# Mutating a minibinder against a HutD-family protein

The binder covered a patch of strands and loops on a HutD-family protein from Amnibacterium flavum, where nonpolar side chains lay among charged ones. All structures and binding effects described here were inferred by computation, and none was observed experimentally.

Target sequence: MRFDDYVVMGWANGLGETREIRRSPAEGVFDWRLSMATVTGPAPFSPFDGVTRTLAVVAGGALDLTVDGVVSRLEVGGPAFEFSGGSPAHATPVGEPVLDLNLMVRGRLSGSIHPVQGRVAPGDGISFLVSLDTSMKTPYGELGLLDAVEVHRTFDCAGSGYLVRIAG

Starting binder, 76 residues: MPAFSHTPDDEREARRLLRRFYPGLSDREIDRLVQLAREVTHFERREARRILRREARRAGISEGAMEFFWILLFRR

Binder helix 1 lay against target Y6, R19, M36 and the stretch from G144 to D147. Helices 3 and 4 met target E96 and P97, and helix 4 also reached A59, V98 and L99. Each trial was compared with the working design, the best one up to that point.

## Trial 1

Changing F to S at position 21 weakened predicted affinity for the target. In helix 1, binder F21 had packed against target Y6, R19 and M36, and its backbone had hydrogen-bonded to R19. The variant could not be placed reliably, perhaps because small, polar serine cannot replace the ring's broad surface. The starting binder was kept.

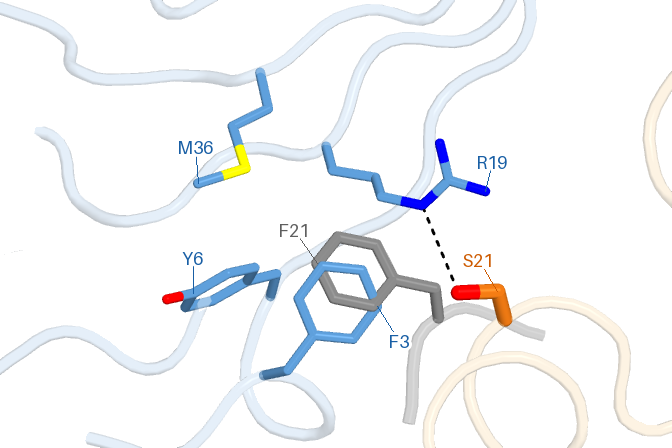
F to S at position 21 near target Y6, R19 and M36, with the old side chain gray, the new one orange and target residues blue. The close-ups each come from a single predicted structure, whose polar contacts are dashed; the discussion ignores those that don't recur across predictions.

## Trial 2

Introducing R to K at position 49 greatly decreased predicted affinity. Binder R49, in helix 3, had rested on target P97, whereas the variant had no dependable binding geometry. Lysine keeps the charge but lacks arginine's flat end group, suggesting that shape mattered against the proline ring. R49 stayed.

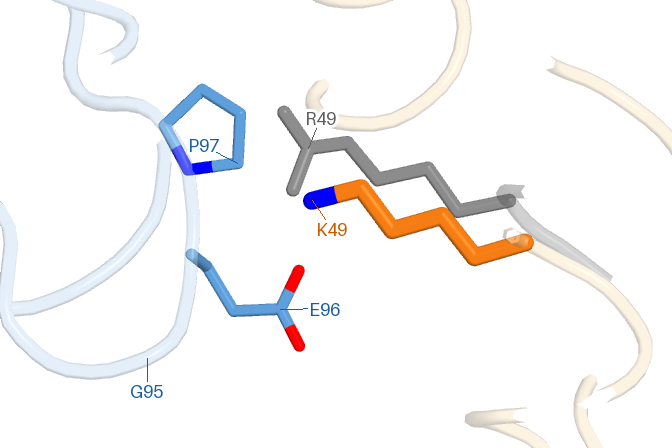
R to K at position 49 beside target G95, E96 and P97.

## Trial 3

The variant with F to R at position 21 was predicted to associate far less readily than the working design. Its placement was uncertain. Arginine would bring a positive charge near target R19 and remove the ring from Y6 and M36, either of which could be costly. Binder F21 was retained.

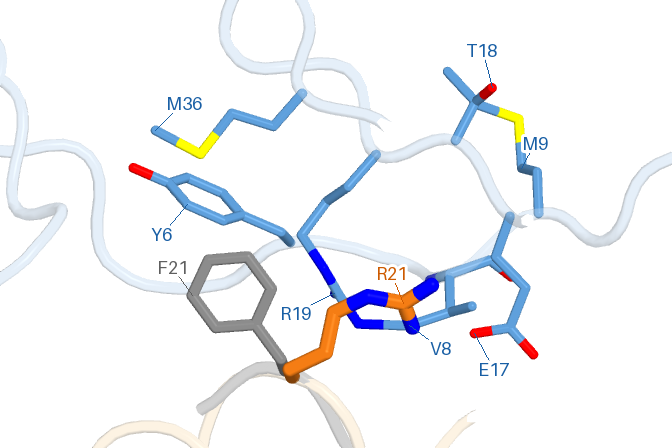
F to R at position 21, overlaid on the earlier design's pose, near target Y6, R19 and M36.

## Trial 4

With G to L at position 64 and L to I at position 72, predicted engagement of the target intensified greatly. Both sites lie in helix 4. Binder G64 had only grazed target E17, but leucine packed against G16 and E17. Binder I72 settled on target L145, where L72 had merely brushed L145 and L146. Binder E67 also gained target P97, and binder F68 gained L146.

Leucine adds nonpolar surface and favors a helix more than glycine does, so the helix may have seated more firmly. Neither mutation was tested alone, and both entered the working design.

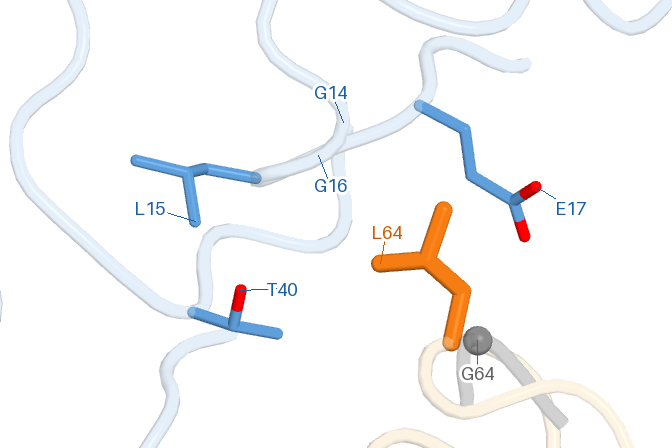
G to L at position 64 beside target G16 and E17.

## Trial 5

The prediction for Y to F at position 22 was a loss of binding. From its loop, binder Y22 had packed against and hydrogen-bonded to target E17 and R19. Phenylalanine kept only the packing on R19, and binder R45 stopped packing on target E96. The tyrosine hydroxyl apparently suited these charged neighbors, and Y22 was kept.

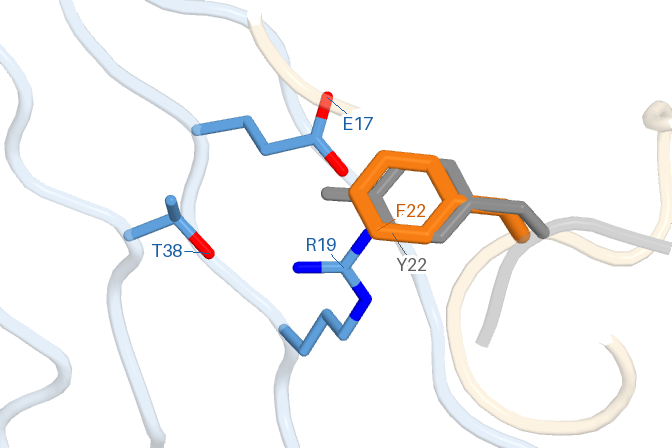
Y to F at position 22 beside target E17 and R19.

## Trial 6

Combining E to L at position 13, F to L at position 21 and F to L at position 68 sharply weakened predicted affinity. Binder L13 still touched target L145 but lacked glutamate's hydrogen bond to its backbone. Binder L21 left the phenylalanine's site for target D4, and binder L68 traded target L146 for F3. Binder R16 switched its salt bridge from target D147 to D4. Helix 1 seemed to have slid toward the target's N-terminus, and the set was discarded.

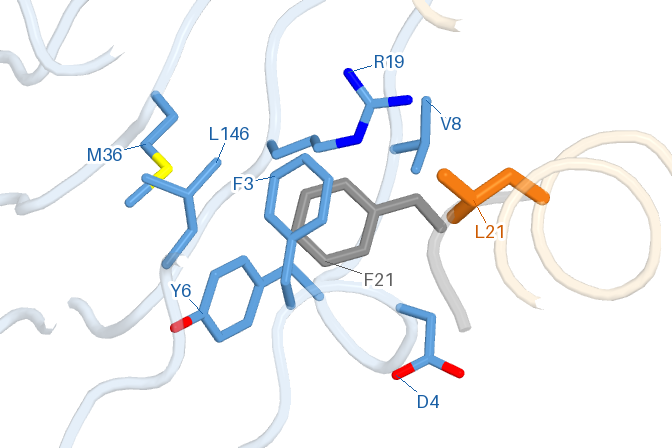
F to L at position 21 with target D4, Y6, R19 and M36.

## Trial 7

Introducing E to L at position 13, R to T at position 16 and Y to K at position 22 greatly decreased predicted affinity. No reliable complex emerged. Threonine could not reproduce binder R16's salt bridge to target D147, and lysine removed the ring that had lain against target E17 and R19. Any of the mutations could have contributed, and none was kept.

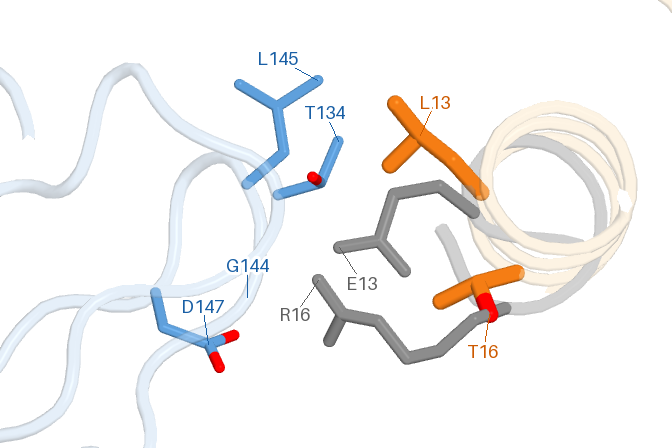
E to L at position 13 and R to T at position 16, overlaid on the earlier design's pose, near target L145 and D147.

## Trial 8

The variant with R to I at position 20, R to Y at position 45 and L to M at position 64 was expected to associate far less readily. Binder I20 touched target W11 but lacked arginine's salt bridge to D147 and hydrogen bonds to F3 and Y6. Binder Y45 offered target E96 a hydrogen bond in place of a salt bridge. Binder M64 kept target E17 but left G16 for T38 and T40, while binder Y22 lost E17. The lost charge pairs were a plausible cause, and the working design stood.

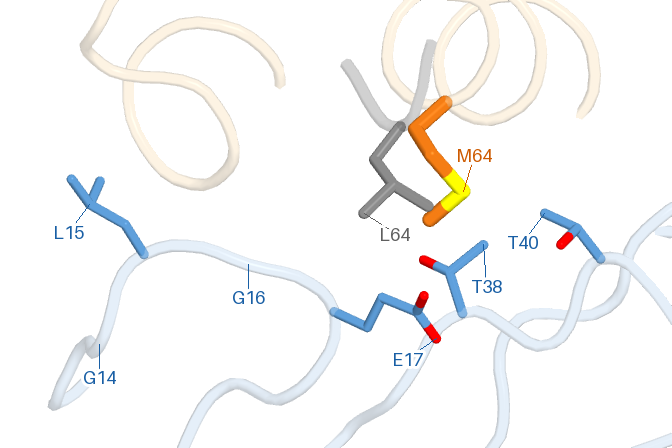
L to M at position 64 near target G16, E17, T38 and T40.

## Trial 9

With R to S at position 16, L to Y at position 64 and I to F at position 71, modelled engagement waned sharply. The variant's position on the target was unresolved. Serine removed the charge paired with target D147. The new rings may also have crowded sites where binder L64 had met target G16 and E17, and binder I71 had met A59 and P97 through L99. All were dropped.

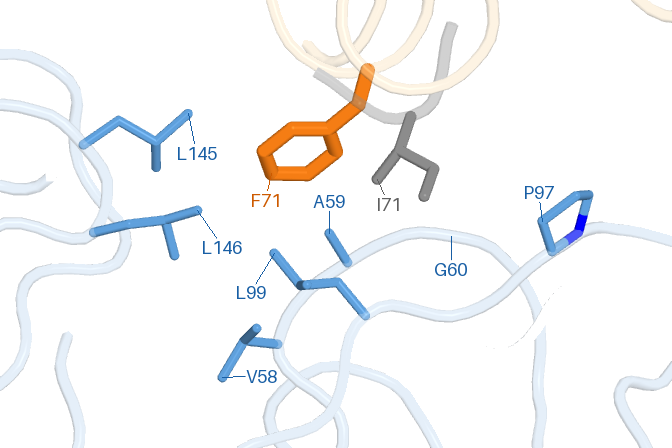
I to F at position 71 near target A59, P97 and L99.

## Trial 10

For Y to W at position 22 together with E to F at position 67, the predicted result was a large loss of binding. The model gave no trustworthy arrangement. Tryptophan lacks the hydroxyl suited to target E17 and R19, and phenylalanine may have been too bulky where binder E67 had met target T40 and P97. Neither was adopted.

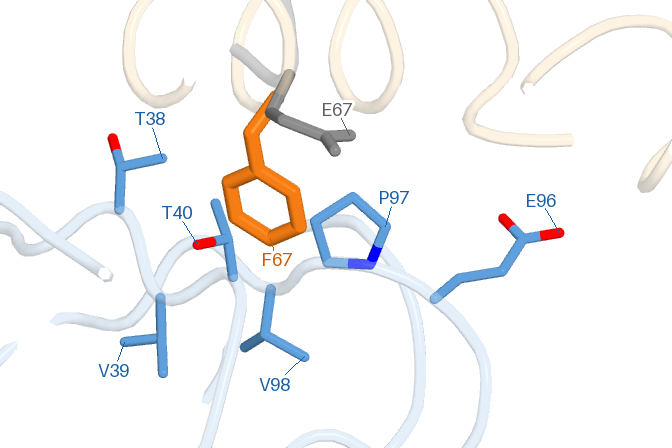
E to F at position 67, overlaid on the earlier design's pose, near target T40 and P97.

## Trial 11

Changing R to F at position 49 improved predicted affinity. Binder F49 packed on target P97, as arginine had. Aromatic rings stack well on proline, and a preference for a flat group would also fit the lysine result. Elsewhere, binder D9 reached target T134 and binder R75 hydrogen-bonded to the backbone of target L132, although binder F21 and Y22 lost some packing. F49 joined the working design.

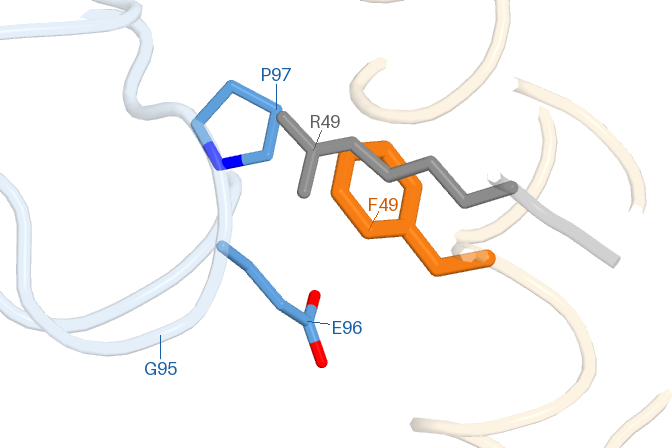
R to F at position 49 beside target G95, E96 and P97.

## Trial 12

Introducing L to Y at position 64 and R to Q at position 76 greatly decreased computed affinity. Binder Y64 touched target G14 and E17 as well as G16, while position 76 had no lasting contact before or after. Binder F21 regained target M36, but binder D9, W70 and R75 lost contacts with target T134, P97 and L132, respectively. The larger ring may have displaced the binder, although it was not tested alone. Both mutations were dropped.

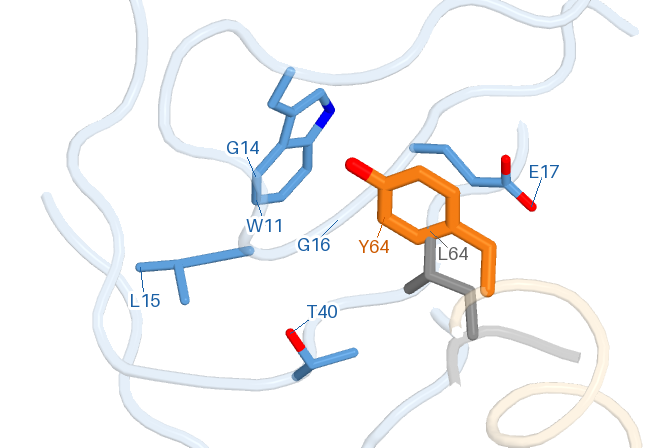
L to Y at position 64 near target G14, G16 and E17.

## Trial 13

The variant with E to W at position 13, R to N at position 45 and E to L at position 67 was predicted to associate far less readily. It could not be positioned with confidence. Tryptophan may have overfilled the space beside target T134 and L145. Asparagine removed the salt bridge to target E96, and leucine put a nonpolar group beside target T40. The working design was unchanged.

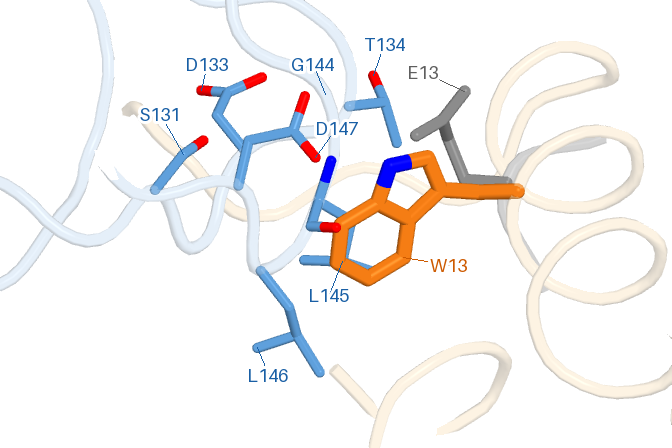
E to W at position 13, overlaid on the earlier design's pose, near target T134 and L145.

## Trial 14

With E to A at position 13, M to V at position 66 and E to D at position 67, predicted engagement intensified. Binder A13 still packed on target T134 and L145, without glutamate's hydrogen bond. Binder D67 kept target T40 and P97, position 66 had no stable contact in either form, and binder L64 regained target E17. Shorter side chains may have allowed a closer fit, but the contacts did not clearly explain the gain. The mutations were carried forward together.

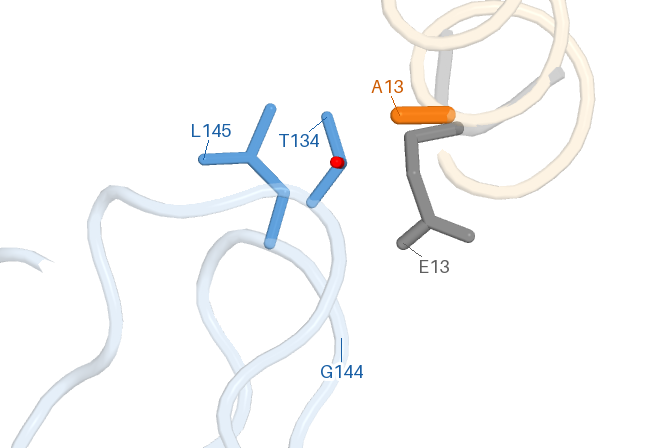
E to A at position 13 beside target T134, G144 and L145.

## Trial 15

The prediction for F to N at position 49, D to S at position 67 and I to T at position 71 was a loss of binding. Binder N49 only skimmed target G95 through P97, while binder S67 preserved aspartate's contacts. Binder T71 held target P97 through L99 but no longer reached A59 or G60. Binder F68 gained target R19, but binder F21 lost its hydrogen bond to that residue. Reduced nonpolar packing was a likely cause, and the set was discarded.

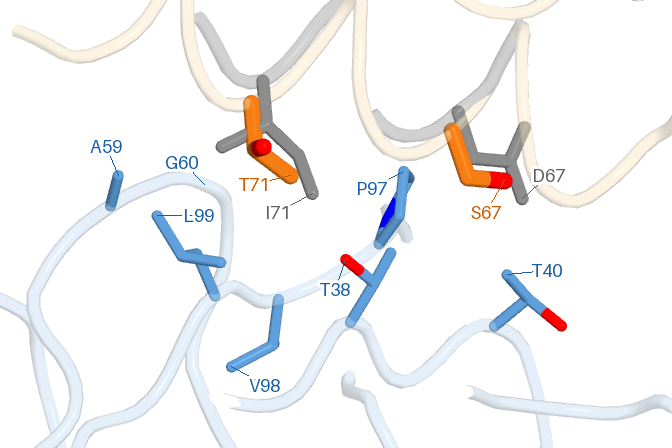
I to T at position 71 and D to S at position 67 near target T40, A59, G60 and P97.

## Trial 16

Combining L to I at position 17 with I to M at position 72 sharply weakened predicted affinity. Both original binder residues had packed on target L145 and L146. Binder I17 instead grazed target F3 and D4, and binder M72 lay on F3. Binder A13 lost its packing, and binder R20 lost its salt bridge to target D147. As in trial 6, the binder appeared to shift toward the target's N-terminus, suggesting that side-chain shape mattered as well as hydrophobicity. Neither mutation was kept.

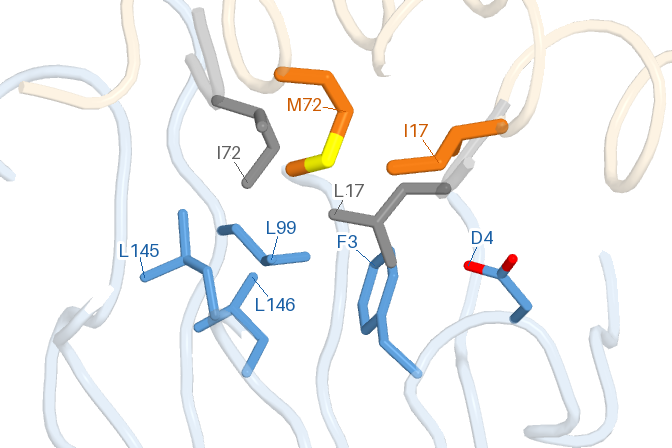
L to I at position 17 and I to M at position 72 near target F3, D4, L145 and L146.

## The resulting design

The best design came from trial 14 and differed from the start at binder A13, F49, L64, V66, D67 and I72. It was predicted to bind far better than the starting binder, with a confidently modelled interface.

Final sequence: MPAFSHTPDDERAARRLLRRFYPGLSDREIDRLVQLAREVTHFERREAFRILRREARRAGISELAVDFFWIILFRR

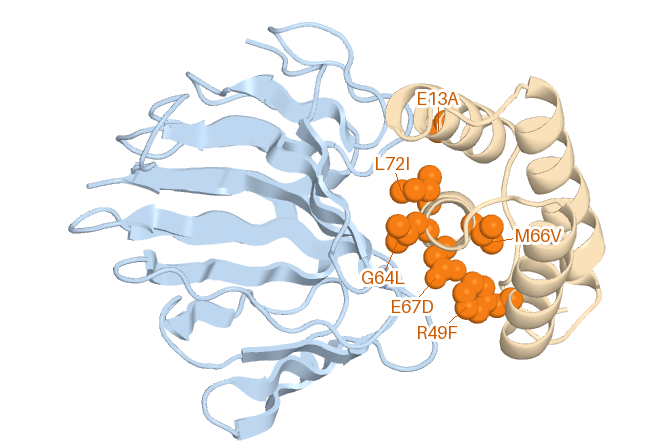
The whole final complex, with the target pale blue, the binder pale orange and side chains that differ from the start shown as orange spheres.

## What the target favored

Single mutations gave the clearest evidence. The predictions favored phenylalanine at binder position 21 against target Y6, R19 and M36, tyrosine at 22 to hydrogen-bond with target E17, and phenylalanine at 49 against target P97.

Other preferences rested on combined mutations or persistent contacts. Branched nonpolar side chains suited much of the interface: binder L17 and I72 on target L145 and L146, binder I71 between target A59 and L99, and binder L64 on target G16 and E17. Binder F68 and W70 added aromatic packing on target L146 and P97, respectively. Binder R16 and R20 paired with target D147, and binder R45 with target E96. Compact alanine at binder position 13 and aspartate at 67 belonged to the favored set.

The predictions disfavored removing those arginines, replacing binder F21 or Y22, placing lysine or asparagine at 49, and putting large rings at 13, 64, 67 or 71. Even conservative swaps, such as R to K at position 49, could carry a large predicted cost.